The starting design was a 115-residue nanobody modelled against a putative transcriptional regulator from Marinitoga, with its three CDRs gathered around the target's C-terminal region.

Target sequence: MLEELMKILADKTRLRILNLLFYRPHCVCELTKILDLPQSTVSRHISKMRLIGIIMPKKMGTLTKYSINDKIANKFIFFNYLKHDLFNEYSEDIERSKEYVVLDNNCNL

Starting design: QLQLVESGGGLVQAGGSMRLSCAASRNVDILAAGWHRQAPGKQRELVAKIARDRTNYADSVKGRFTISRDNTKNTVYLQMNSLKVEDTAVYYCAAVDYSDDNYYWGQGTQVTVSS

Folding the sequences together gives this model.
Amino acid sequence: MLEELMKILADKTRLRILNLLFYRPHCVCELTKILDLPQSTVSRHISKMRLIGIIMPKKMGTLTKYSINDKIANKFIFFNYLKHDLFNEYSEDIERSKEYVVLDNNCNL
Amino acid sequence: QLQLVESGGGLVQAGGSMRLSCAASRNVDILAAGWHRQAPGKQRELVAKIARDRTNYADSVKGRFTISRDNTKNTVYLQMNSLKVEDTAVYYCAAVDYSDDNYYWGQGTQVTVSS
């Protein structure tokens, strides 16, 4: 578990995604816009993170958002320090998260 | 439980103006708010949205409609100018609350634009 988790975290894009999900739940289209990456790239990273269980889907009407899996985050005490370090490292992503918010089912940003 | 209450709808002549208001039932940290509309026989569409300082509009209303918010009154406004018969619809306020990231909807207010 720990080794697989570290392999997942050893990627800049997945660290940026993790930082955003520590901040609030996000759908793929919000992440795509915030990170300025193709949807296929973001979706692939989300799938890898979901497979090992560090994130989970959260339904919001007909829209699917992803959130941190608290069972996993609370199991490893280093996540508290990682959360702090990611927030400082990728603060610009957090500022964009406040501006790019989906308010409908069609990912209208 | 957050409730959104719309007001300001009614009957207006084409070319006229109207302002819709959407008040939240309690003081909350709203991440985003906006207005959707649904004309008879059509699907509900996003008309205007505000998140922080960023606004977005449907192409059909750009230059005529303005969304704004007053955080001291916990209220979101839709100023509708140069109204057209095609703007006739039920207008729904929507919001996303930062604390629980849930979508909240008002019950809607009818706007009718007569020729």

Residues are numbered sequentially along each chain, not by an antibody scheme. All structures and outcomes were computed rather than measured, with each mutation's effect inferred from the predicted interface.

Binder Leu31, Ala32 and Ala51 surrounded target Val101, while binder His36, Lys49 and Ala94 met target Leu103. Binder Lys49, Arg54, Asn56 and Tyr103 hydrogen-bonded to the backbone of the same target loop, and binder Arg52 formed a salt bridge with target Glu95. CDR3 also reached target Tyr23, Pro25, Met60 and Lys65. Each mutant was compared with the parent sequence, meaning the best design at that point.

A51G+Y103Q changed a CDR2 alanine resting on target Glu99 and Val101, and a CDR3 tyrosine that touched target Met60 and hydrogen-bonded to the Val102 backbone. Predicted binding was weaker. The mutant could not be placed reliably, so a cost from removing packing surface at either site was only a possibility.

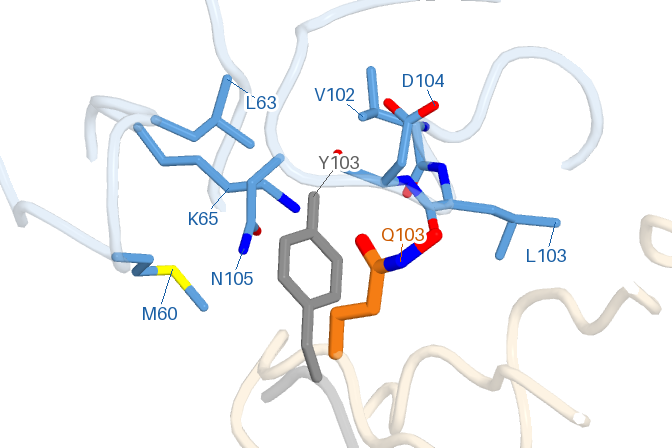
Y103Q near target Met60 and Val102, with the old side chain gray, the new one orange and target residues blue. Each close-up shows one of several predicted models, with close polar atoms joined by dashes; the discussion ignores those that don't recur across predictions.

K49R+R54T altered two CDR2 residues. Binder Lys49 had hydrogen-bonded to the backbone of target Val101 and Asn108, and binder Arg54 to that of target Leu109 while lying against Glu99 and Tyr100. The predicted effect was negative. No dependable pose emerged, but the altered side-chain lengths may have disturbed these bonds, which require precise geometry.

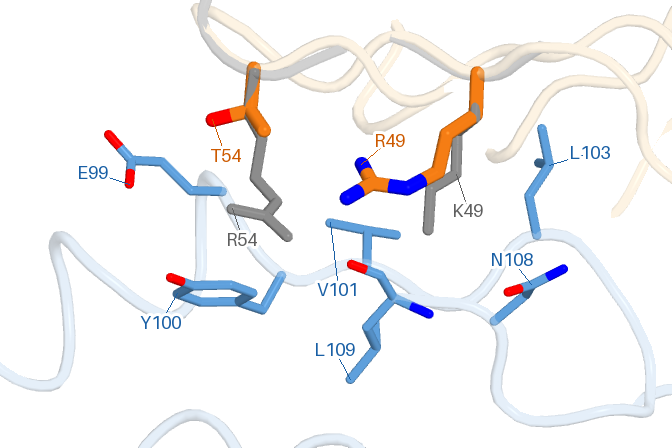
K49R+R54T with target Glu99, Tyr100, Val101, Asn108 and Leu109.

In L31Y+R52G, the replaced CDR1 leucine had contacted target Arg24 and Val101, and the CDR2 arginine had paired with target Glu95 alongside Lys98 and Glu99. The combination was predicted to impair binding. Its placement was uncertain, leaving the effect of the larger, more polar tyrosine inseparable from that of losing the arginine.

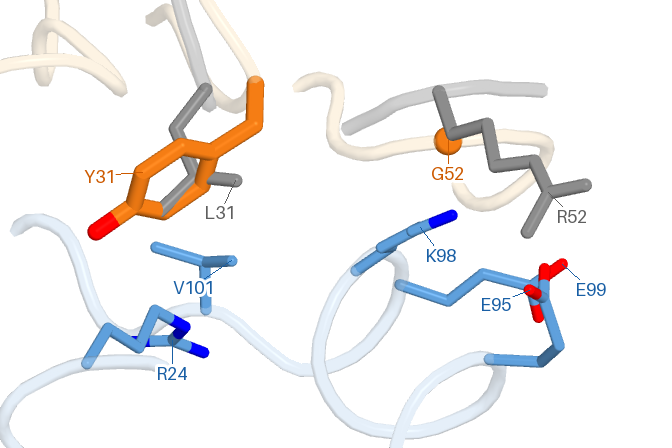
L31Y+R52G with target Arg24, Glu95, Lys98 and Val101.

D101F+Y103I replaced a CDR3 aspartate that touched target Pro25 and Met60 and formed a salt bridge with Lys65, along with the tyrosine at target Met60 and Val102. Predicted binding was much stronger, and the mutant became the parent sequence. Binder Phe101 lay against target Arg24 and Pro25, binder Ile103 met target Leu103 and Asp104, and binder Tyr98 no longer packed against target Tyr23. Nonpolar contact with the proline ring, arginine stem and leucine probably outweighed the lost polar bonds, although neither mutation was tested alone.

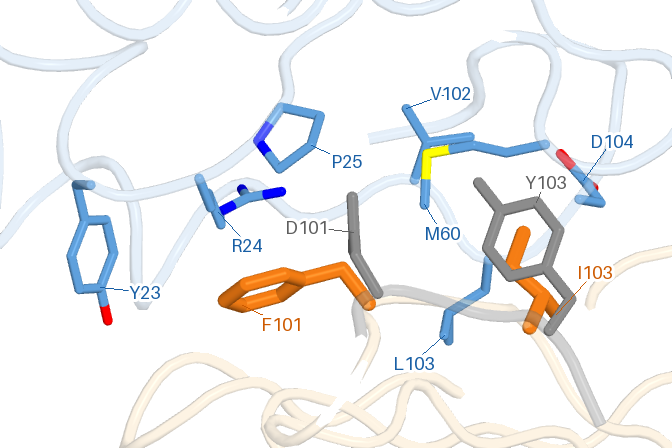
D101F+Y103I with target Arg24, Pro25, Met60, Leu103 and Asp104.

K49N+R52G shortened the binder lysine bonded to the backbone of target Val101 and Asn108, and removed the arginine paired with target Glu95. Predicted binding was essentially unchanged, and the parent sequence was kept. Both new residues only grazed the target, but binder Asn56 gained a hydrogen bond to the target Asn108 backbone and binder Ile103 reached target Met60. These gains, and relief of repulsion near target Lys98, may have offset the losses.

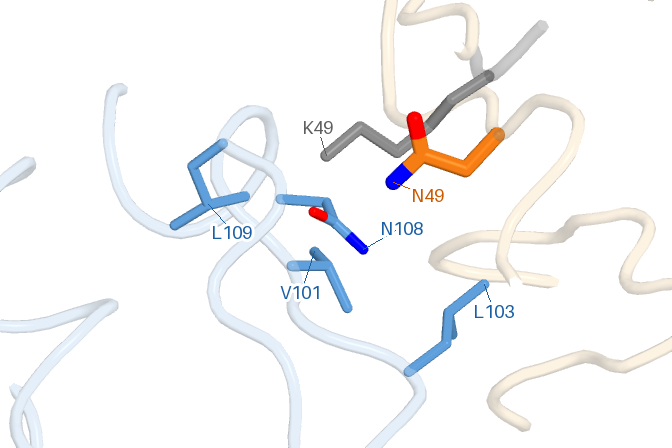
K49N with target Val101, Leu103, Asn108 and Leu109.

R52G+I103F removed the same salt-bridging arginine and enlarged the isoleucine that met target Leu103 and Asp104. This pair was computed to be unfavorable. Binder Phe103 contacted target Val102 and Leu103, binder Gly52 retained little contact, and binder Asp53 now lay near target Glu99. Repulsion between those acids, or a poorer fit of the ring, could have contributed.

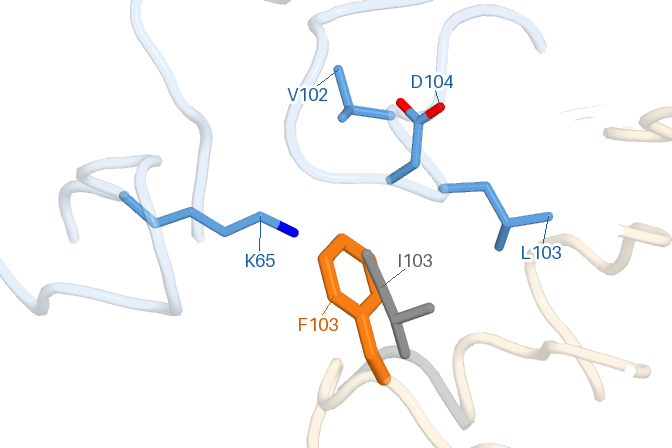
I103F with target Val102, Leu103 and Asp104.

R54G+Y98K exchanged the arginine spanning target Glu99, Tyr100 and Leu109, and a CDR3 tyrosine that only brushed target Tyr23 and Lys98. The mutations were expected to reduce affinity sharply. No reliable complex was obtained. The arginine had more contact to lose, although a lysine introduced near target Lys98 might also have been repelled.

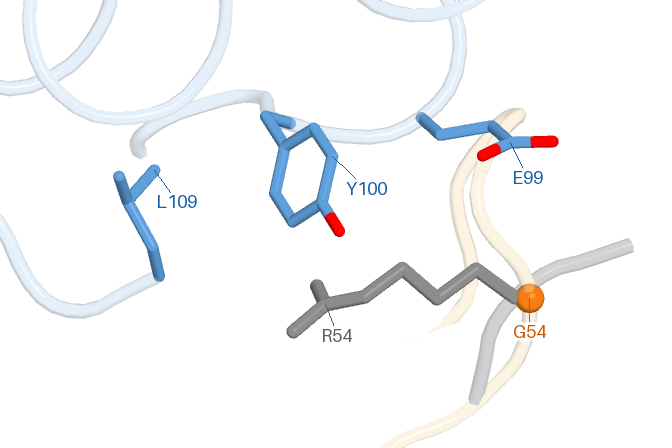
R54G with target Glu99, Tyr100 and Leu109.

R52Y+I103Q put a ring in place of the arginine paired with target Glu95, and an amide in place of the isoleucine against target Leu103 and Asp104. The predicted effect was strongly negative, and the binder's position was unresolved. A polar glutamine may have been a poor partner for the target leucine, but the tyrosine's share was unknown.

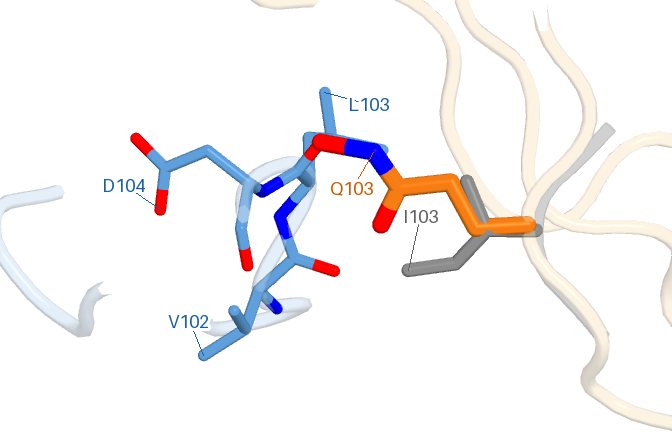
I103Q with target Val102, Leu103 and Asp104.

A32E+A33V enlarged two CDR1 alanines, the first seated on target Val101 and the second at the edge of target Leu103. Predicted binding was far weaker. Without a trustworthy pose, one plausible reading was that this nonpolar patch could not accommodate the added bulk or a buried charge.

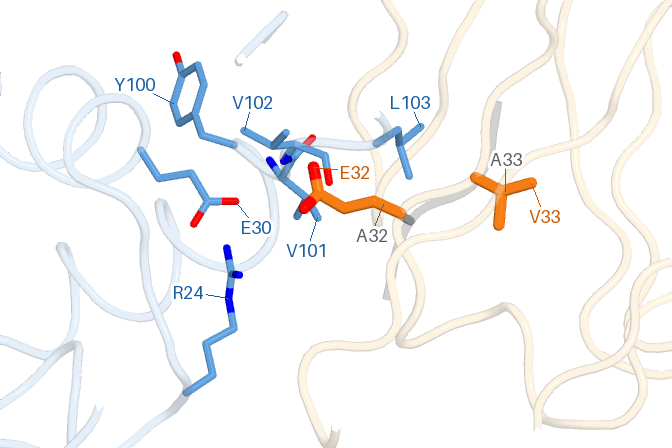
A32E+A33V with target Val101, Val102 and Leu103.

F101L+N102H changed the phenylalanine on target Arg24 and Pro25, and the adjacent binder asparagine, which skimmed target Met60. The pair was computed to be highly unfavorable. Both new residues kept the same partners, and binder Tyr98 regained target Tyr23, so the contacts did not explain the decline. A flat ring may simply have covered this surface better than leucine.

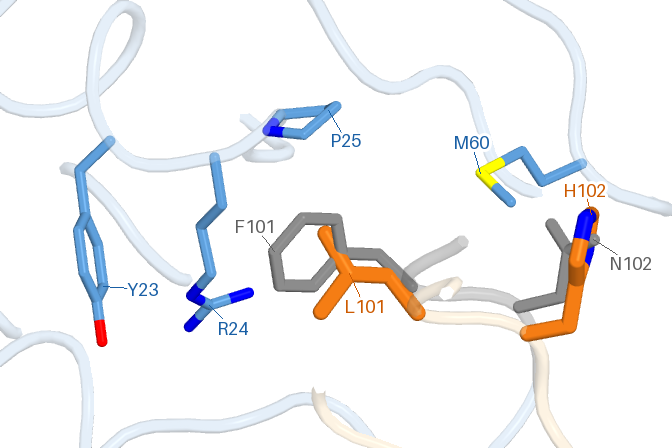
F101L+N102H with target Arg24, Pro25 and Met60.

R54F+N102W introduced aromatic residues for the arginine at target Glu99, Tyr100 and Leu109 and the asparagine near target Met60. It was predicted to impair binding. Binder Phe54 kept only target Glu99, while binder Trp102 settled on target Met60. New hydrogen bonds linked binder His36, Phe101 and Trp105 to target Leu103, Lys65 and Asn105, respectively. These gains perhaps failed to repay the loss of the arginine's packing and backbone bond.

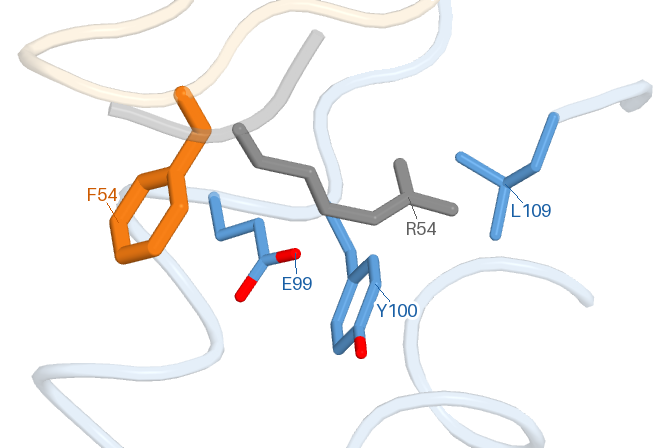
R54F with target Glu99, Tyr100 and Leu109.

F101D+I103V restored aspartate where phenylalanine covered target Arg24 and Pro25, and trimmed the isoleucine beside target Leu103 and Asp104. A large reduction in affinity was expected. The mutant had no well-defined pose, consistent with a need for nonpolar surface in this part of CDR3.

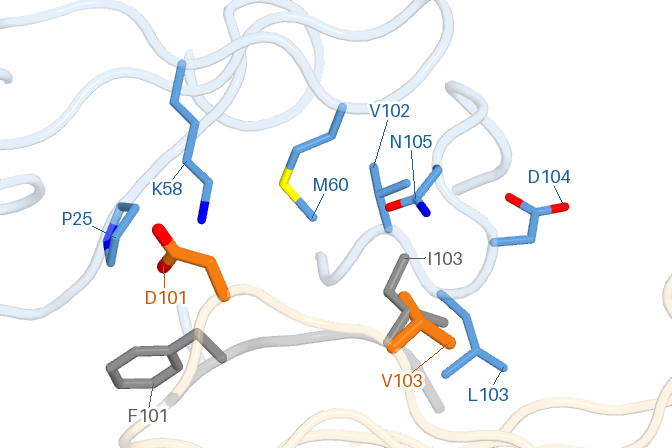
F101D+I103V with target Pro25, Met60, Leu103 and Asp104.

K49F+V96K replaced the lysine bonded to the backbone of target Val101 and Asn108, and a CDR3 valine touching target Val101. The predicted effect was negative and large. New contacts could not be assigned with confidence, but a phenylalanine side chain cannot donate those hydrogen bonds, and burying a lysine beside the target valine would probably be costly.

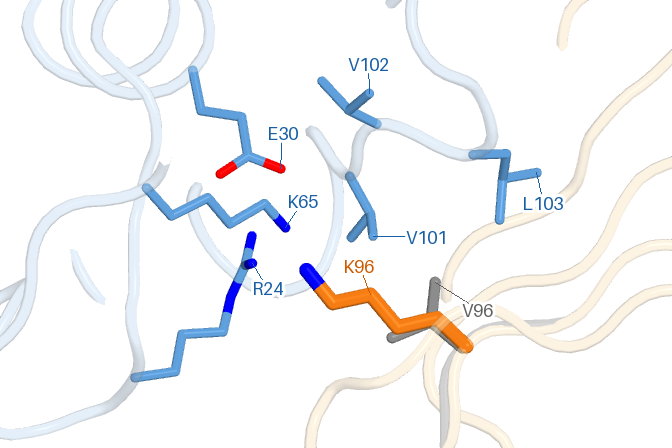
V96K with target Val101, Val102 and Leu103.

A94S+V96I modified a CDR3 alanine now in marginal contact with target Leu103, and the valine on target Val101. The pair was predicted to improve binding and was carried forward. Binder Ser94 remained peripheral, whereas binder Ile96 packed against target Leu103. Its extra carbon may have filled nonpolar space more fully, though a contribution from the serine was not excluded.

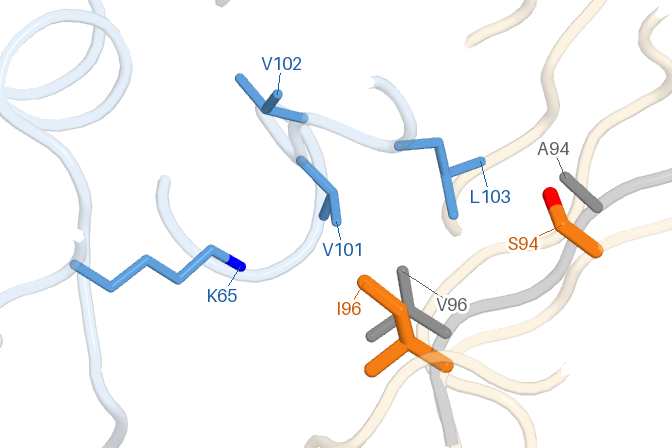
A94S+V96I with target Val101, Val102 and Leu103.

A32W+N102E changed the alanine that now met both target Val101 and Leu103, and the asparagine lightly touching target Lys58 and Met60. Predicted binding was much weaker, with no credible placement. As with the earlier glutamate at binder position 32, crowding was a likely cause, but both mutants carried a second change.

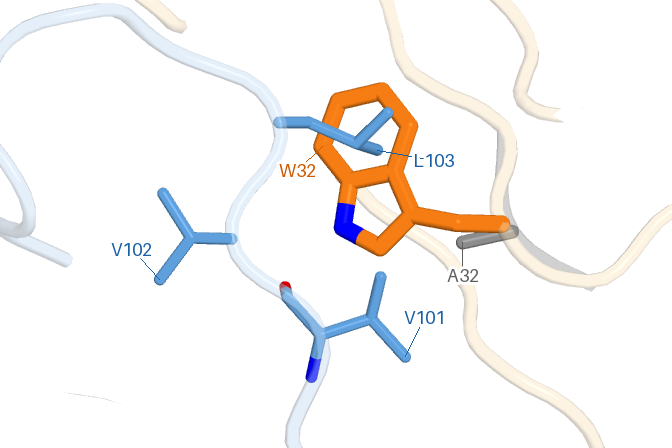
A32W with target Val101, Val102 and Leu103.

L31F+D53R replaced the leucine against target Arg24 and Val101, and a CDR2 aspartate with no consistent target contact. The mutant was expected to enhance affinity and became the parent sequence. Binder Phe31 kept both partners and added target Tyr23 and Lys98, while binder Arg53 found no steady partner. In the framework, binder His36 gained a hydrogen bond to target Asp104 and binder Leu46 reached target Asn108. Binder Ala32 lost target Leu103, and binder Arg52 lost a hydrogen bond to the target Glu95 backbone and lay close to the like charge of Lys98. The ring's broader coverage was a plausible benefit, although the charge reversal could have acted indirectly.

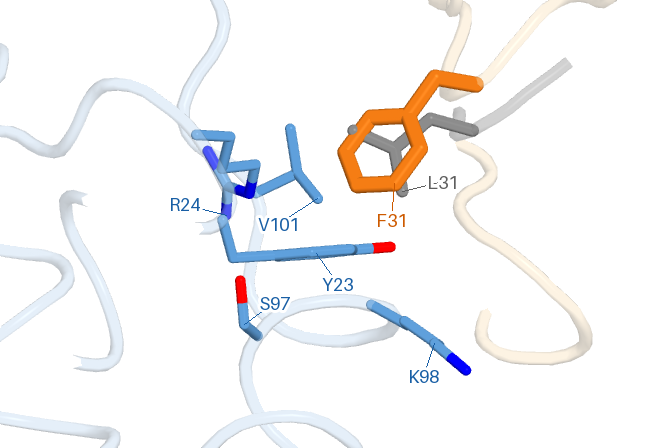
L31F with target Tyr23, Arg24, Lys98 and Val101.

F31L+F101Y altered both phenylalanines flanking target Arg24, the first also touching target Tyr23, Lys98 and Val101 and the second target Pro25. The result was computed to be unfavorable. Binder Tyr101 kept its packing and bonded to the target Tyr23 backbone, but binder Leu31 reached only target Arg24 and Val101. Hydrogen bonds from binder His36 to target Asp104 and binder Asn102 to target Lys58 also disappeared. These losses apparently outweighed the new bond and some added packing elsewhere.

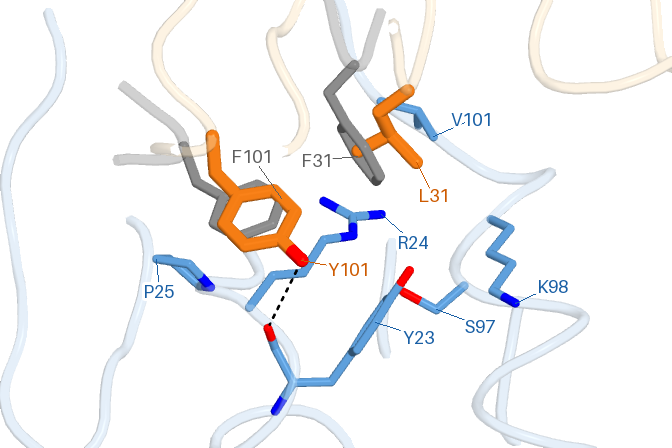
F31L+F101Y with target Tyr23, Arg24, Pro25, Lys98 and Val101.

D100N+I103L neutralized a CDR3 aspartate at the fringe of target Lys58 and reshaped the isoleucine now between target Met60 and Leu103. The predicted effect was about neutral, and neither mutation was retained. Binder Asn100 made no persistent contact, while the new leucine still met target Leu103, suggesting that a similarly sized aliphatic residue could serve there.

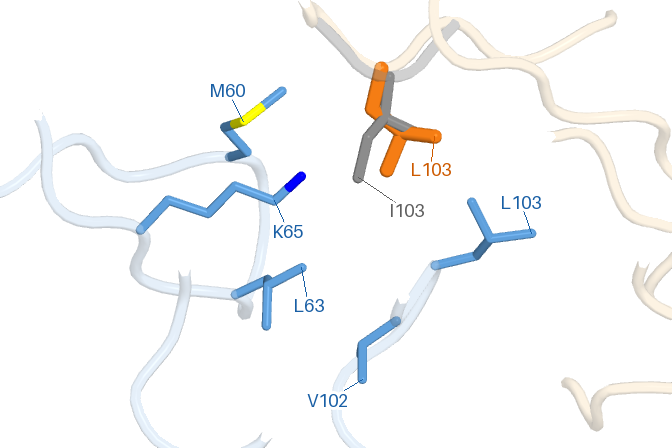
I103L with target Met60, Val102 and Leu103.

F31L+R52G removed the ring spanning target Tyr23, Arg24, Lys98 and Val101, and the arginine paired with target Glu95. Binding was predicted to be weaker. Binder Leu31 lacked the contacts with target Tyr23 and Lys98, and binder Gly52 scarcely reached the target. Hydrogen bonds to target Asp104 and Lys58 and packing on Met60 were also lost. That both F31L mutants declined supported a role for the ring, without isolating it.

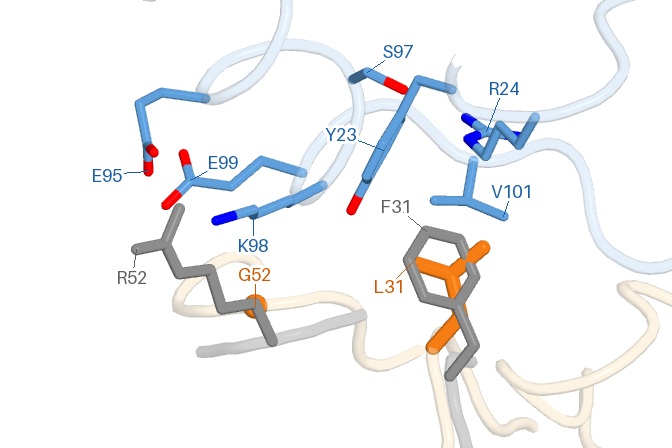
F31L+R52G with target Tyr23, Arg24, Glu95, Lys98 and Val101.

The best design overall carried L31F+D53R+A94S+V96I+D101F+Y103I. Its interface was modelled with confidence, and its predicted binding was much stronger than that of the starting design.

Final design: QLQLVESGGGLVQAGGSMRLSCAASRNVDIFAAGWHRQAPGKQRELVAKIARRRTNYADSVKGRFTISRDNTKNTVYLQMNSLKVEDTAVYYCSAIDYSDFNIYWGQGTQVTVSS

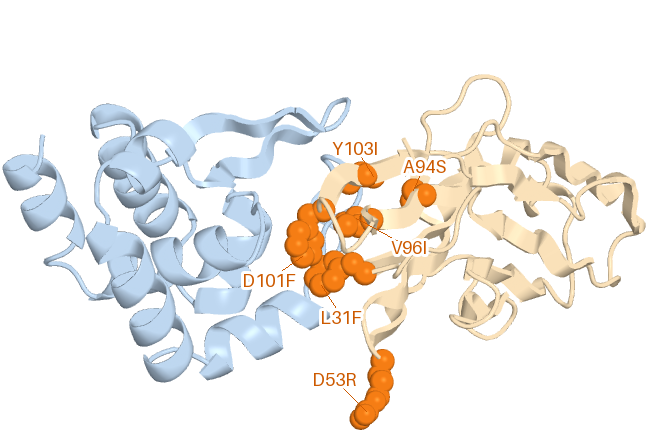
The final complex, with the target pale blue, the binder pale orange and side chains that differ from the start as orange spheres.

Taken together, the predictions favored nonpolar coverage of two target patches, Tyr23 to Pro25 and Val101 to Leu103. On the binder, this meant phenylalanine at positions 31 and 101, small residues such as alanine at 32 and 51, isoleucine at 96, and isoleucine or leucine at 103. Around that core, binder Lys49, Arg54 and Asn56 hydrogen-bonded to the backbone of the target's C-terminal loop, while binder His36 and Asn102 bonded to target Asp104 and Lys58. Binder Arg52 supplied a salt bridge to target Glu95, and its removal was tolerated only alongside K49N.

Because mutations came in pairs, these preferences for single positions remained inferences. The predictions argued against bulk or charge at binder position 32, lysine at 96, arginine or phenylalanine at 49, glutamine at 103, and replacement of Arg54 or either interface phenylalanine. They favored close-fitting hydrophobic side chains in CDR1 and CDR3, with the hydrogen bonds from CDR2 to the target backbone preserved.